# A minibinder for Cse2, swap by swap

The surface covered by this binder lay on the CRISPR-associated protein Cse2 from Streptomyces, where helices and neighbouring loops presented a mixture of charged, polar and hydrophobic side chains.

Target: MTAPDDTRITGEPAETPPQRAESLRSHDLFVTRVIAVCRNAGEQQALRRALGKPVNEVPARTHAVLLKSRQTEDDGPDLPLVPYEAGDKRPFYAVAALIAARPRAQRVDTGTPRDDEEDHSAPAADKGPGANRFRPTGTNLGESLALAVTRRDDAIKEKGAENRLHLMVRQDIEGLHRMLPSVVRLVSGAGVHVDYARLLRDLRAWPTYRDDVVTRWLESYYRTLGAEREKAKAVTDR

Starting binder, 71 residues: MDDLLAEIRRAVRRQDNPEEARAAAERITAEHRERLERAGDLTPLELHDFDFFMPTFIQFLIAEYRRRRRR

Backbone model:
């Protein structure tokens, strides 16, 4: 009855990373592995050539890169980047292409912004009442657009960002995929880190749960914009 | 959820081969999923995320199981 290898579990509590890693392992794993693959220039170009394309239109080399079994981590299984059990592969192909299309300096595995750590009085937009470990944390695209608007280098005008957001949330999945390359480029060009693991999850959810996803994007945009403006106002009033 | 993952790890360790280990993990996952859905503890979107996470977790456990048994 007693488990014979209790020692294999005993070190886990002391070494457990933040809850995000456990609850989003599959999405974070994919992004981490895509970034690693992009260190190879040929594979990076194969992924980049999928940008803006549905799965049935990508070059054969794109499929090879994403579907080839590779070691996941030291002592981990060999798995393809795209999980075989994923169902719809397009979100994975799209996110891989979006990452590969960024300059190398922007392809670092930095994860979510640390300024959103859970000790803030204004919790992350996706941490509502009853948060659980399967709800992805991090920064959705609505929040990223709002952060880009508040940048001082004029990368995005507020009206233009709002118009793009409102257009995206009315799209079916095909229309959304057509808009993503330009929006990600715009946000990244403003110096805002895109949370690709959270974007992957939102794209996977879009065909069935669009209303839930779009509500969160809209809430995050306006909440973040308001919070950033209150910070700027406080600095000015001193 | 930590209790579920621990239960699965223990069940996998007790099996004689990787096919039985996978079947045990999948059975426990399905039973827990049914309880979560019935109790209303997770929204449909959260269940969707659960269904995406669990196969990856199981793949890692089965790989670990195989490494232990090769010796």
């Amino acid at each position: 009855m007693t488990a014979p290898d209790d020692t294999r579990i005993t070190g886990e509590p002391a070494e457990t990373p933040p809850q995000r890693a456990e609850s989003l392992r599959s999405h974070d794993l994919f992004v981490t592995r895509v970034i690693a693959v992009c260190r190879n220039a040929g594979e990076q170009q194969a992924l980049r050539r999928a940008l803006g394309k549905p799965v049935n239109e990508v070059p054969a080399r794109t499929h090879a890169v994403l579907l080839k079994s590779r070691q996941t981590e030291d002592d981990g299984p060999d798995l393809p980047l795209v999980p075989y059990e994923a169902g719809d592969k397009r979100p994975f192909y799209a996110v891989a292409a979006l990452i590969a299309a960024r300059p190398r300096a922007q392809r670092v595995d930095t994860g979510t912004p640390r300024d959103d750590e859970e000790d803030h009085s204004a919790p992350a937009a996706d941490k509502g009442p009853g948060a659980n470990r399967f709800r992805p944390t991090g920064t959705n695209l609505g929040e990223s657009l709002a952060l880009a608007v508040t940048r001082r280098d004029d990368a995005i005008k507020e009206k233009g960002a709002e118009n793009r957001l409102h257009l995206m949330v009315r799209q079916d999945i095909e229309g959304l995929h057509r808009m993503l390359p330009s929006v990600v480029r715009l946000v990244s060009g403003a110096g805002v880190h895109v949370d690709y693991a959270r974007l992957l999850r939102d794209l996977r959810a879009w065909p069935t749960y669009r209303d839930d996803v779009v509500t969160r994007w809209l809430e995050s945009y306006y909440r973040t914009l308001g919070a950033e403006r209150e910070k700027a106002k406080a600095v000015t009033d001193r | 959820m930590d209790d579920l993952l621990a239960e699965i790890r223990r069940a996998v360790r007790r099996q004689d081969n990787p096919e039985e280990a996978r079947a045990a993990a999948e059975r426990i996952t399905a039973e827990h999923r049914e309880r979560l859905e019935r109790a209303g503890d997770l929204t449909p979107l959260e269940l969707h995320d659960f269904d995406f996470f669990m196969p990856t977790f199981i793949q890692f456990l089965i790989a670990e199981y195989r490494r232990r048994r090769r010796r």

The binder engaged mainly through its third helix, which began near target Arg201 and Tyr209, crossed Ser26 and ended beside the target loop containing Pro77. All structures and outcomes were inferred from computational predictions, not measured. Each round made one or two swaps in the baseline, the best binder so far.

## Round 1: His48→Phe

With His48→Phe, predicted binding rose. The histidine had hydrogen-bonded to target Arg204 and rested against Tyr209. Phenylalanine gave up that bond but lay against target Arg204, Ala205 and Tyr209 in a shifted pose, suggesting that nonpolar coverage mattered more here. The swap was kept.

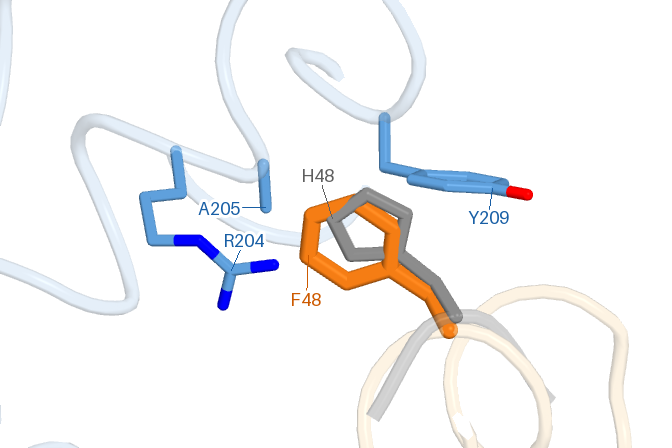
His48→Phe, with the old side chain gray, the new one orange, and target Arg204, Ala205 and Tyr209 blue. These views use one predicted model apiece and draw its polar contacts as dashes; some don't hold up in repeat predictions, and the text doesn't count them.

## Round 2: Glu46→Asp

Against the baseline, the Glu46→Asp variant was predicted to bind far more weakly. Glutamate had formed a salt bridge with target Arg135, whereas the variant could not be placed reliably. Aspartate's shorter reach may have mattered in this particular baseline. Glu46 stayed.

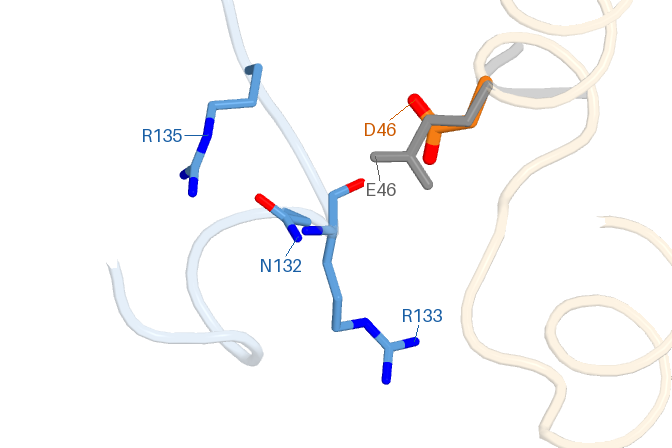
Glu46→Asp beside target Asn132, Arg133 and Arg135.

## Round 3: Phe52→Tyr + Phe57→Tyr

The modelled complex with Phe52→Tyr + Phe57→Tyr was likely looser than the baseline's. Binder Phe52 had nestled among target Ser26, His27, Pro83, Phe92 and Arg204, and tyrosine lost Pro83 as the pose shifted. Binder position 57 left target Glu22 and only grazed Gly11. Either added hydroxyl could have been responsible, and neither swap was kept.

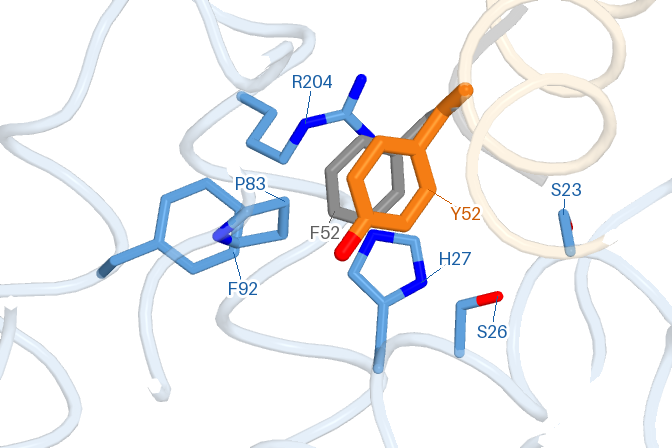
Phe52→Tyr among target Ser26, His27, Pro83, Phe92 and Arg204.

## Round 4: Asp49→Phe

Next to the baseline, the Asp49→Phe variant was predicted to bind far worse. Aspartate had paired with target Arg201, a salt bridge that a bulky, uncharged ring cannot make. That loss may explain why no dependable pose emerged. Asp49 remained.

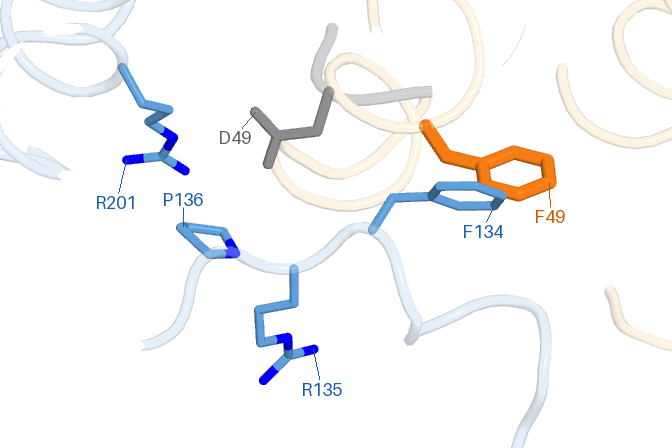
Asp49→Phe, laid onto the earlier pose, near target Phe134, Arg135, Pro136 and Arg201.

## Round 5: Thr56→Lys

Given Thr56→Lys, computed binding dropped sharply. Threonine had hydrogen-bonded to target Ser26, while the lysine variant found no convincing placement. A long, charged side chain probably fitted poorly in the middle of the interface, and it was discarded.

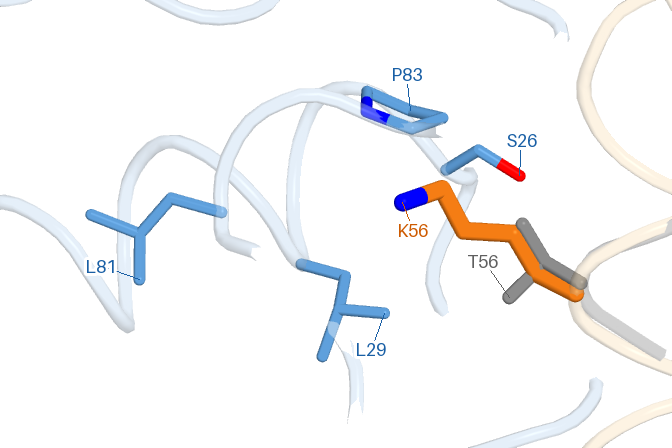
Thr56→Lys, laid onto the earlier pose, near target Ser26, Leu29, Leu81 and Pro83.

## Round 6: Gln59→Glu

The Gln59→Glu variant was predicted to bind tighter than the baseline, and replaced it. Both side chains leaned on target Leu79. The swap added a negative charge with little change in shape, but the contacts did not explain the gain.

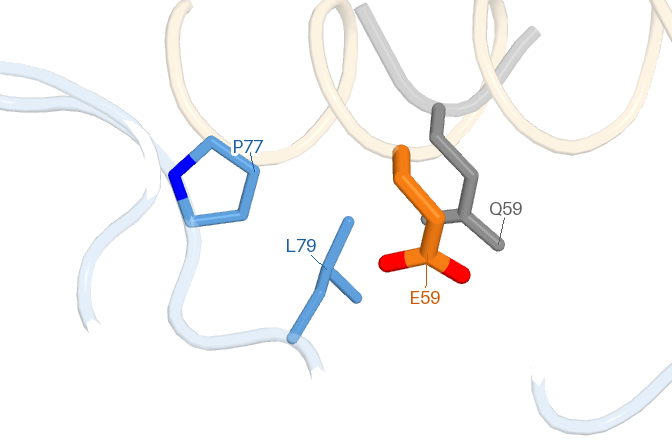
Gln59→Glu beside target Pro77 and Leu79.

## Round 7: Phe48→Leu + Thr56→Ile

The complex bearing Phe48→Leu + Thr56→Ile was expected to be looser. In a shifted pose, leucine kept target Arg204 and Ala205, adding a backbone hydrogen bond to the former, but lost Tyr209. Isoleucine lost the hydrogen bond to target Ser26 and merely brushed it and Leu79. Binder Phe53 also left target Arg25. Lost aromatic contact or added bulk at position 56 could have hurt, and both swaps were dropped.

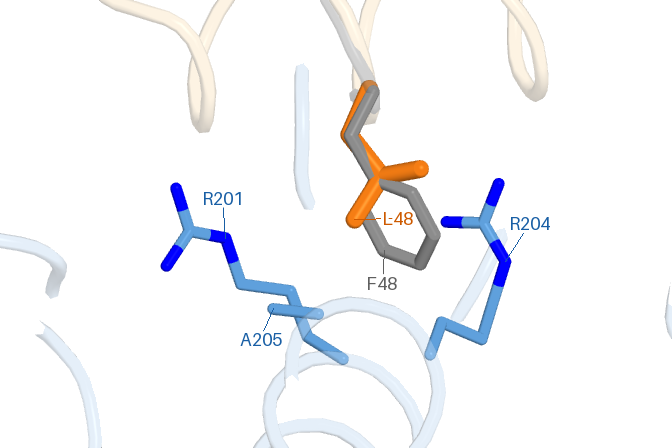
Phe48→Leu, with the old binder laid onto the new pose, near target Arg201, Arg204 and Ala205.

## Round 8: Leu45→Ala

Compared with the baseline, Leu45→Ala bound much worse in the prediction. Leucine had spanned target Arg201, Tyr209 and Asp212; with alanine, the binder's placement became uncertain. A lone methyl group was probably too small to fill that space. Leu45 stayed.

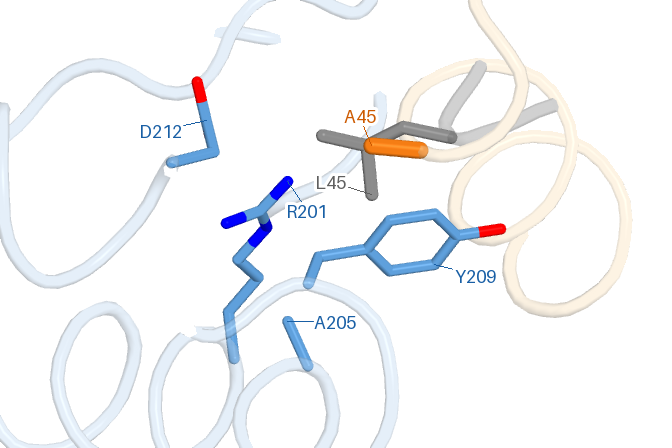
Leu45→Ala among target Arg201, Ala205, Tyr209 and Asp212.

## Round 9: Phe48→Asp

Predicted binding fell steeply with Phe48→Asp. The ring had covered target Arg204, Ala205 and Tyr209, and without it no reliable pose appeared. Despite the nearby arginine, this patch seemed to prefer a broad nonpolar face to a small acid. Phe48 was retained.

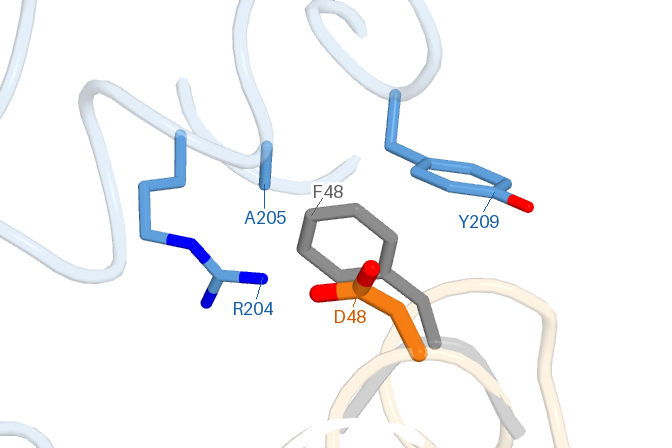
Phe48→Asp, laid onto the earlier pose, near target Arg204, Ala205 and Tyr209.

## Round 10: Phe60→His

Versus the baseline, the Phe60→His variant was computed to bind far more weakly. Phenylalanine had touched target Leu29, Thr72, Glu73 and Pro77, of which histidine kept only Pro77. Binder Asp2 also lost its salt bridge to target Arg133, and binder Phe53 left target Arg25. The smaller, more polar ring apparently filled the site poorly and was not kept.

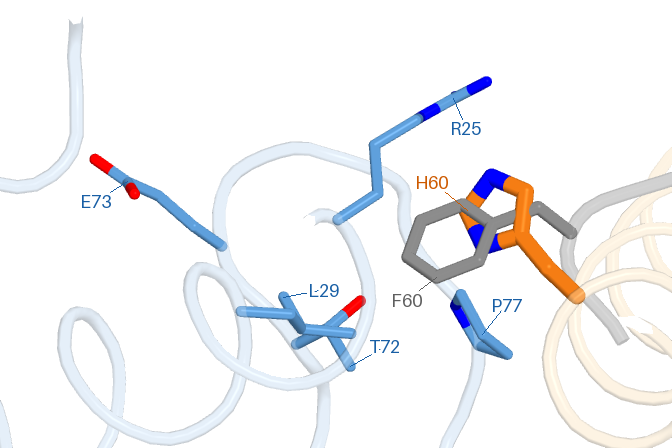
Phe60→His among target Leu29, Thr72, Glu73 and Pro77.

## Round 11: Arg67→Ser

The modelled complex with Arg67→Ser was likely about as tight as the baseline's. Arginine had lain against target Asp75 and hydrogen-bonded to its backbone, while serine made no lasting contact. The pose shifted, and binder Glu46 lost its hydrogen bond to target Asn132. These peripheral bonds appeared dispensable, but with no gain, Arg67 stayed.

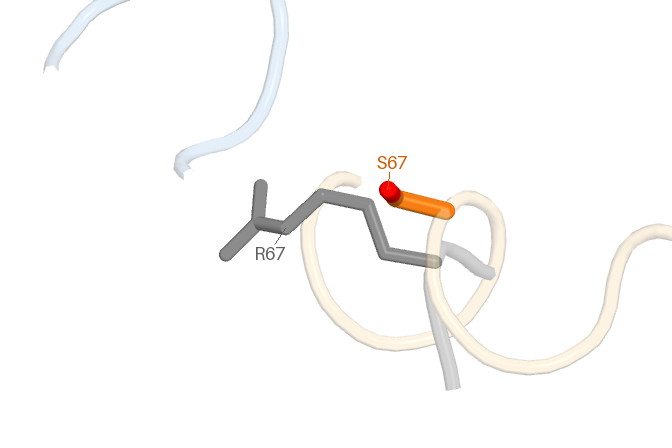
Arg67→Ser, with the old binder laid onto the new pose and no target residue close enough to draw.

## Round 12: Pro44→Thr

Next to the baseline, the Pro44→Thr variant was predicted to bind far worse. Proline had met target Tyr209 through packing and a backbone hydrogen bond. Threonine instead touched target Arg185 in a different pose. Proline's rigid ring may have helped seat the start of the helix, and it remained.

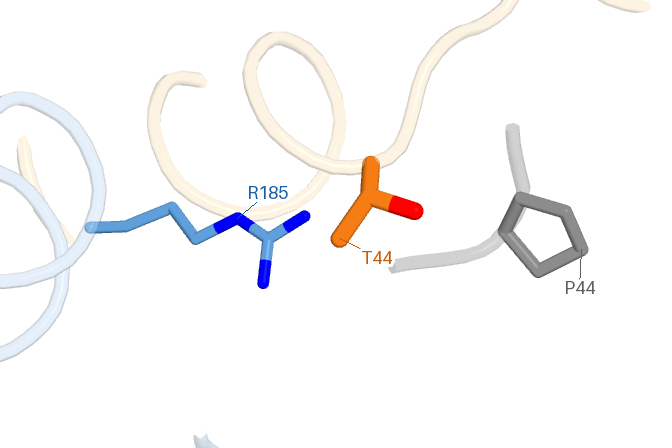
Pro44→Thr, with the old binder laid onto the new pose, beside target Arg185.

## Round 13: Phe60→Ile

With Phe60→Ile, computed binding dropped heavily. Isoleucine lost the ring's contacts with target Leu29, Thr72, Glu73 and Pro77, and only skimmed Arg25. Binder Ala63 left target Pro77, and binder Arg67 lost its bond to target Asp75, although binder Arg70 gained a salt bridge there. Together with round 10, this suggested a need for a large, nonpolar ring. Phe60 stayed.

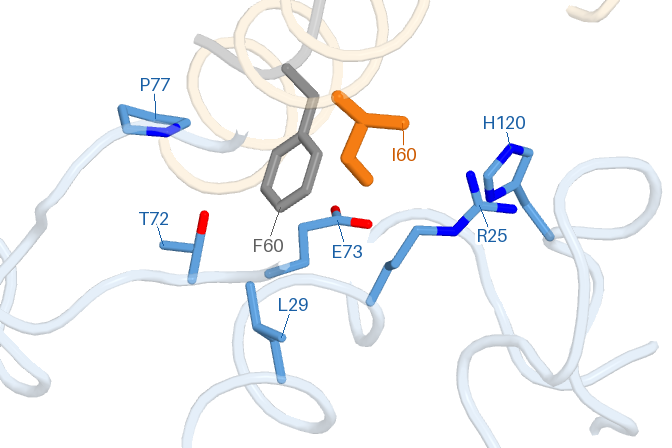
Phe60→Ile near target Arg25, Leu29, Thr72, Glu73 and Pro77.

## Round 14: Pro55→Met + Glu64→Leu

The Pro55→Met + Glu64→Leu variant was predicted to bind tighter than the baseline. Proline had touched target Glu85, and methionine reached Pro83 and Ala86 as well. Leucine met target Pro77, where glutamate had lacked a stable partner.

As the pose shifted, binder Phe60 and Ala63 gained target Leu79, while binder Phe52, Phe53 and Glu59 lost target Pro83, Arg25 and Leu79, respectively. Added nonpolar contact or removal of a mid-helix proline could have helped, so neither swap alone earned the credit. Both were carried forward.

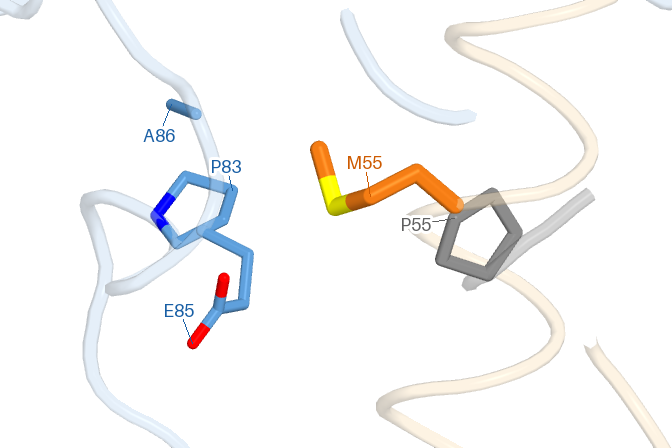
Pro55→Met beside target Pro83, Glu85 and Ala86.

## Round 15: Arg22→Asn

The complex bearing Arg22→Asn was expected to be tighter. On the binder's second helix, arginine had only grazed target Glu85, and asparagine made no persistent contact. Binder Phe52, Thr56 and Glu59 all gained contact with target Pro83, while binder Glu46 left target Arg135. The benefit was therefore probably indirect. Asn22 joined the baseline.

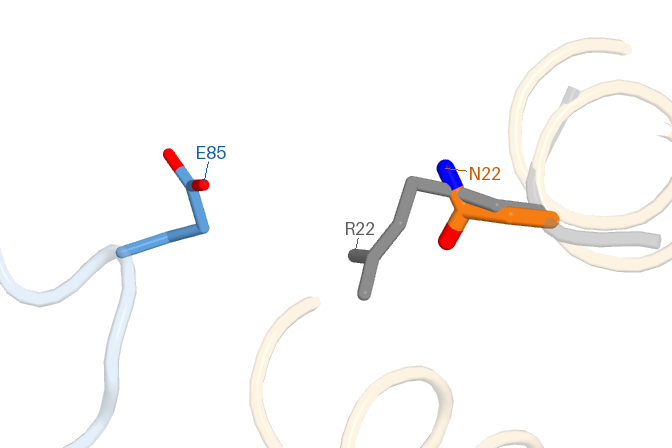
Arg22→Asn near target Glu85.

## Round 16: Thr56→Val

The Thr56→Val variant and the baseline were predicted to bind about equally well. Valine, close to threonine in shape, still sat against target Ser26 and Pro83 but could not hydrogen-bond to Ser26. Given the lysine and isoleucine variants, compact size seemed more important than the hydroxyl. Thr56 stayed.

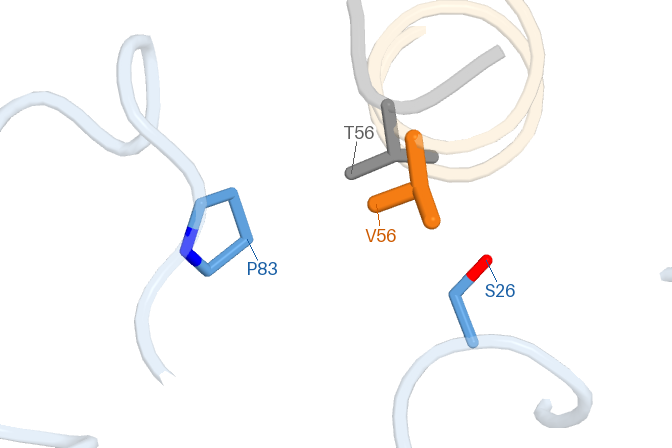
Thr56→Val beside target Ser26 and Pro83.

## Round 17: Glu46→Asp

Given Glu46→Asp on this baseline, predicted binding stayed about level. Aspartate preserved the hydrogen bond to target Asn132 and added a salt bridge with Arg135, without clear benefit, so Glu46 remained. The contrast with round 2 suggested that a swap's effect depended on the surrounding sequence.

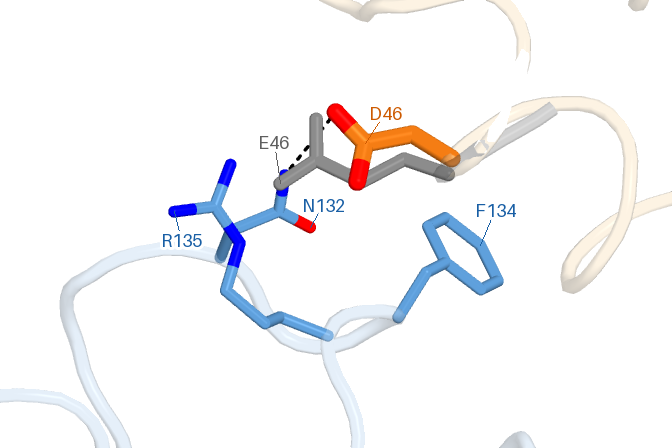
Glu46→Asp beside target Asn132, Phe134 and Arg135.

## The final design

The best design came from round 15 and carried His48→Phe + Gln59→Glu + Pro55→Met + Glu64→Leu + Arg22→Asn. It was predicted to bind far better than the start, with a confidently modelled interface.

Final binder: MDDLLAEIRRAVRRQDNPEEANAAAERITAEHRERLERAGDLTPLELFDFDFFMMTFIEFLIALYRRRRRR

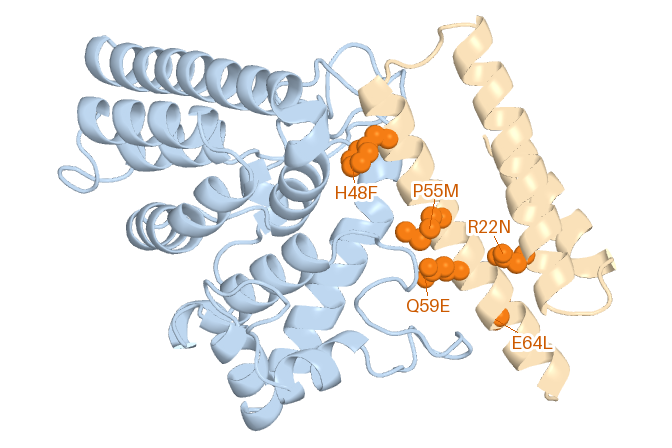
The whole final complex, with the target pale blue, the binder pale orange and side chains that differ from the start as orange spheres.

## What this target wants from a binder

The predictions favored a helix with a largely nonpolar face. At one end, binder Pro44, a bulky Leu45 and an aromatic Phe48 gathered around target Tyr209, while the binder's acidic Asp49 paired with target Arg201. In the middle, binder Phe52 and a compact threonine or valine at 56 met target Ser26 and Pro83. Binder Glu59 finished hydrogen-bonded to the backbone of target Tyr84 and Glu85, and binder Phe60 supplied a large ring for the target's Pro77 loop. The binder's Met55 and Leu64 were favored as a pair, and Asn22 apparently helped from outside the interface.

On the binder, the predictions argued against shrinking Leu45, trading Pro44 for threonine or Asp49 for a ring, placing aspartate at 48 or lysine at 56, reducing Phe60 to histidine or isoleucine, and putting tyrosines at both 52 and 57. Position 67 tolerated serine, whereas position 46 accepted a shorter acid only in the later baseline.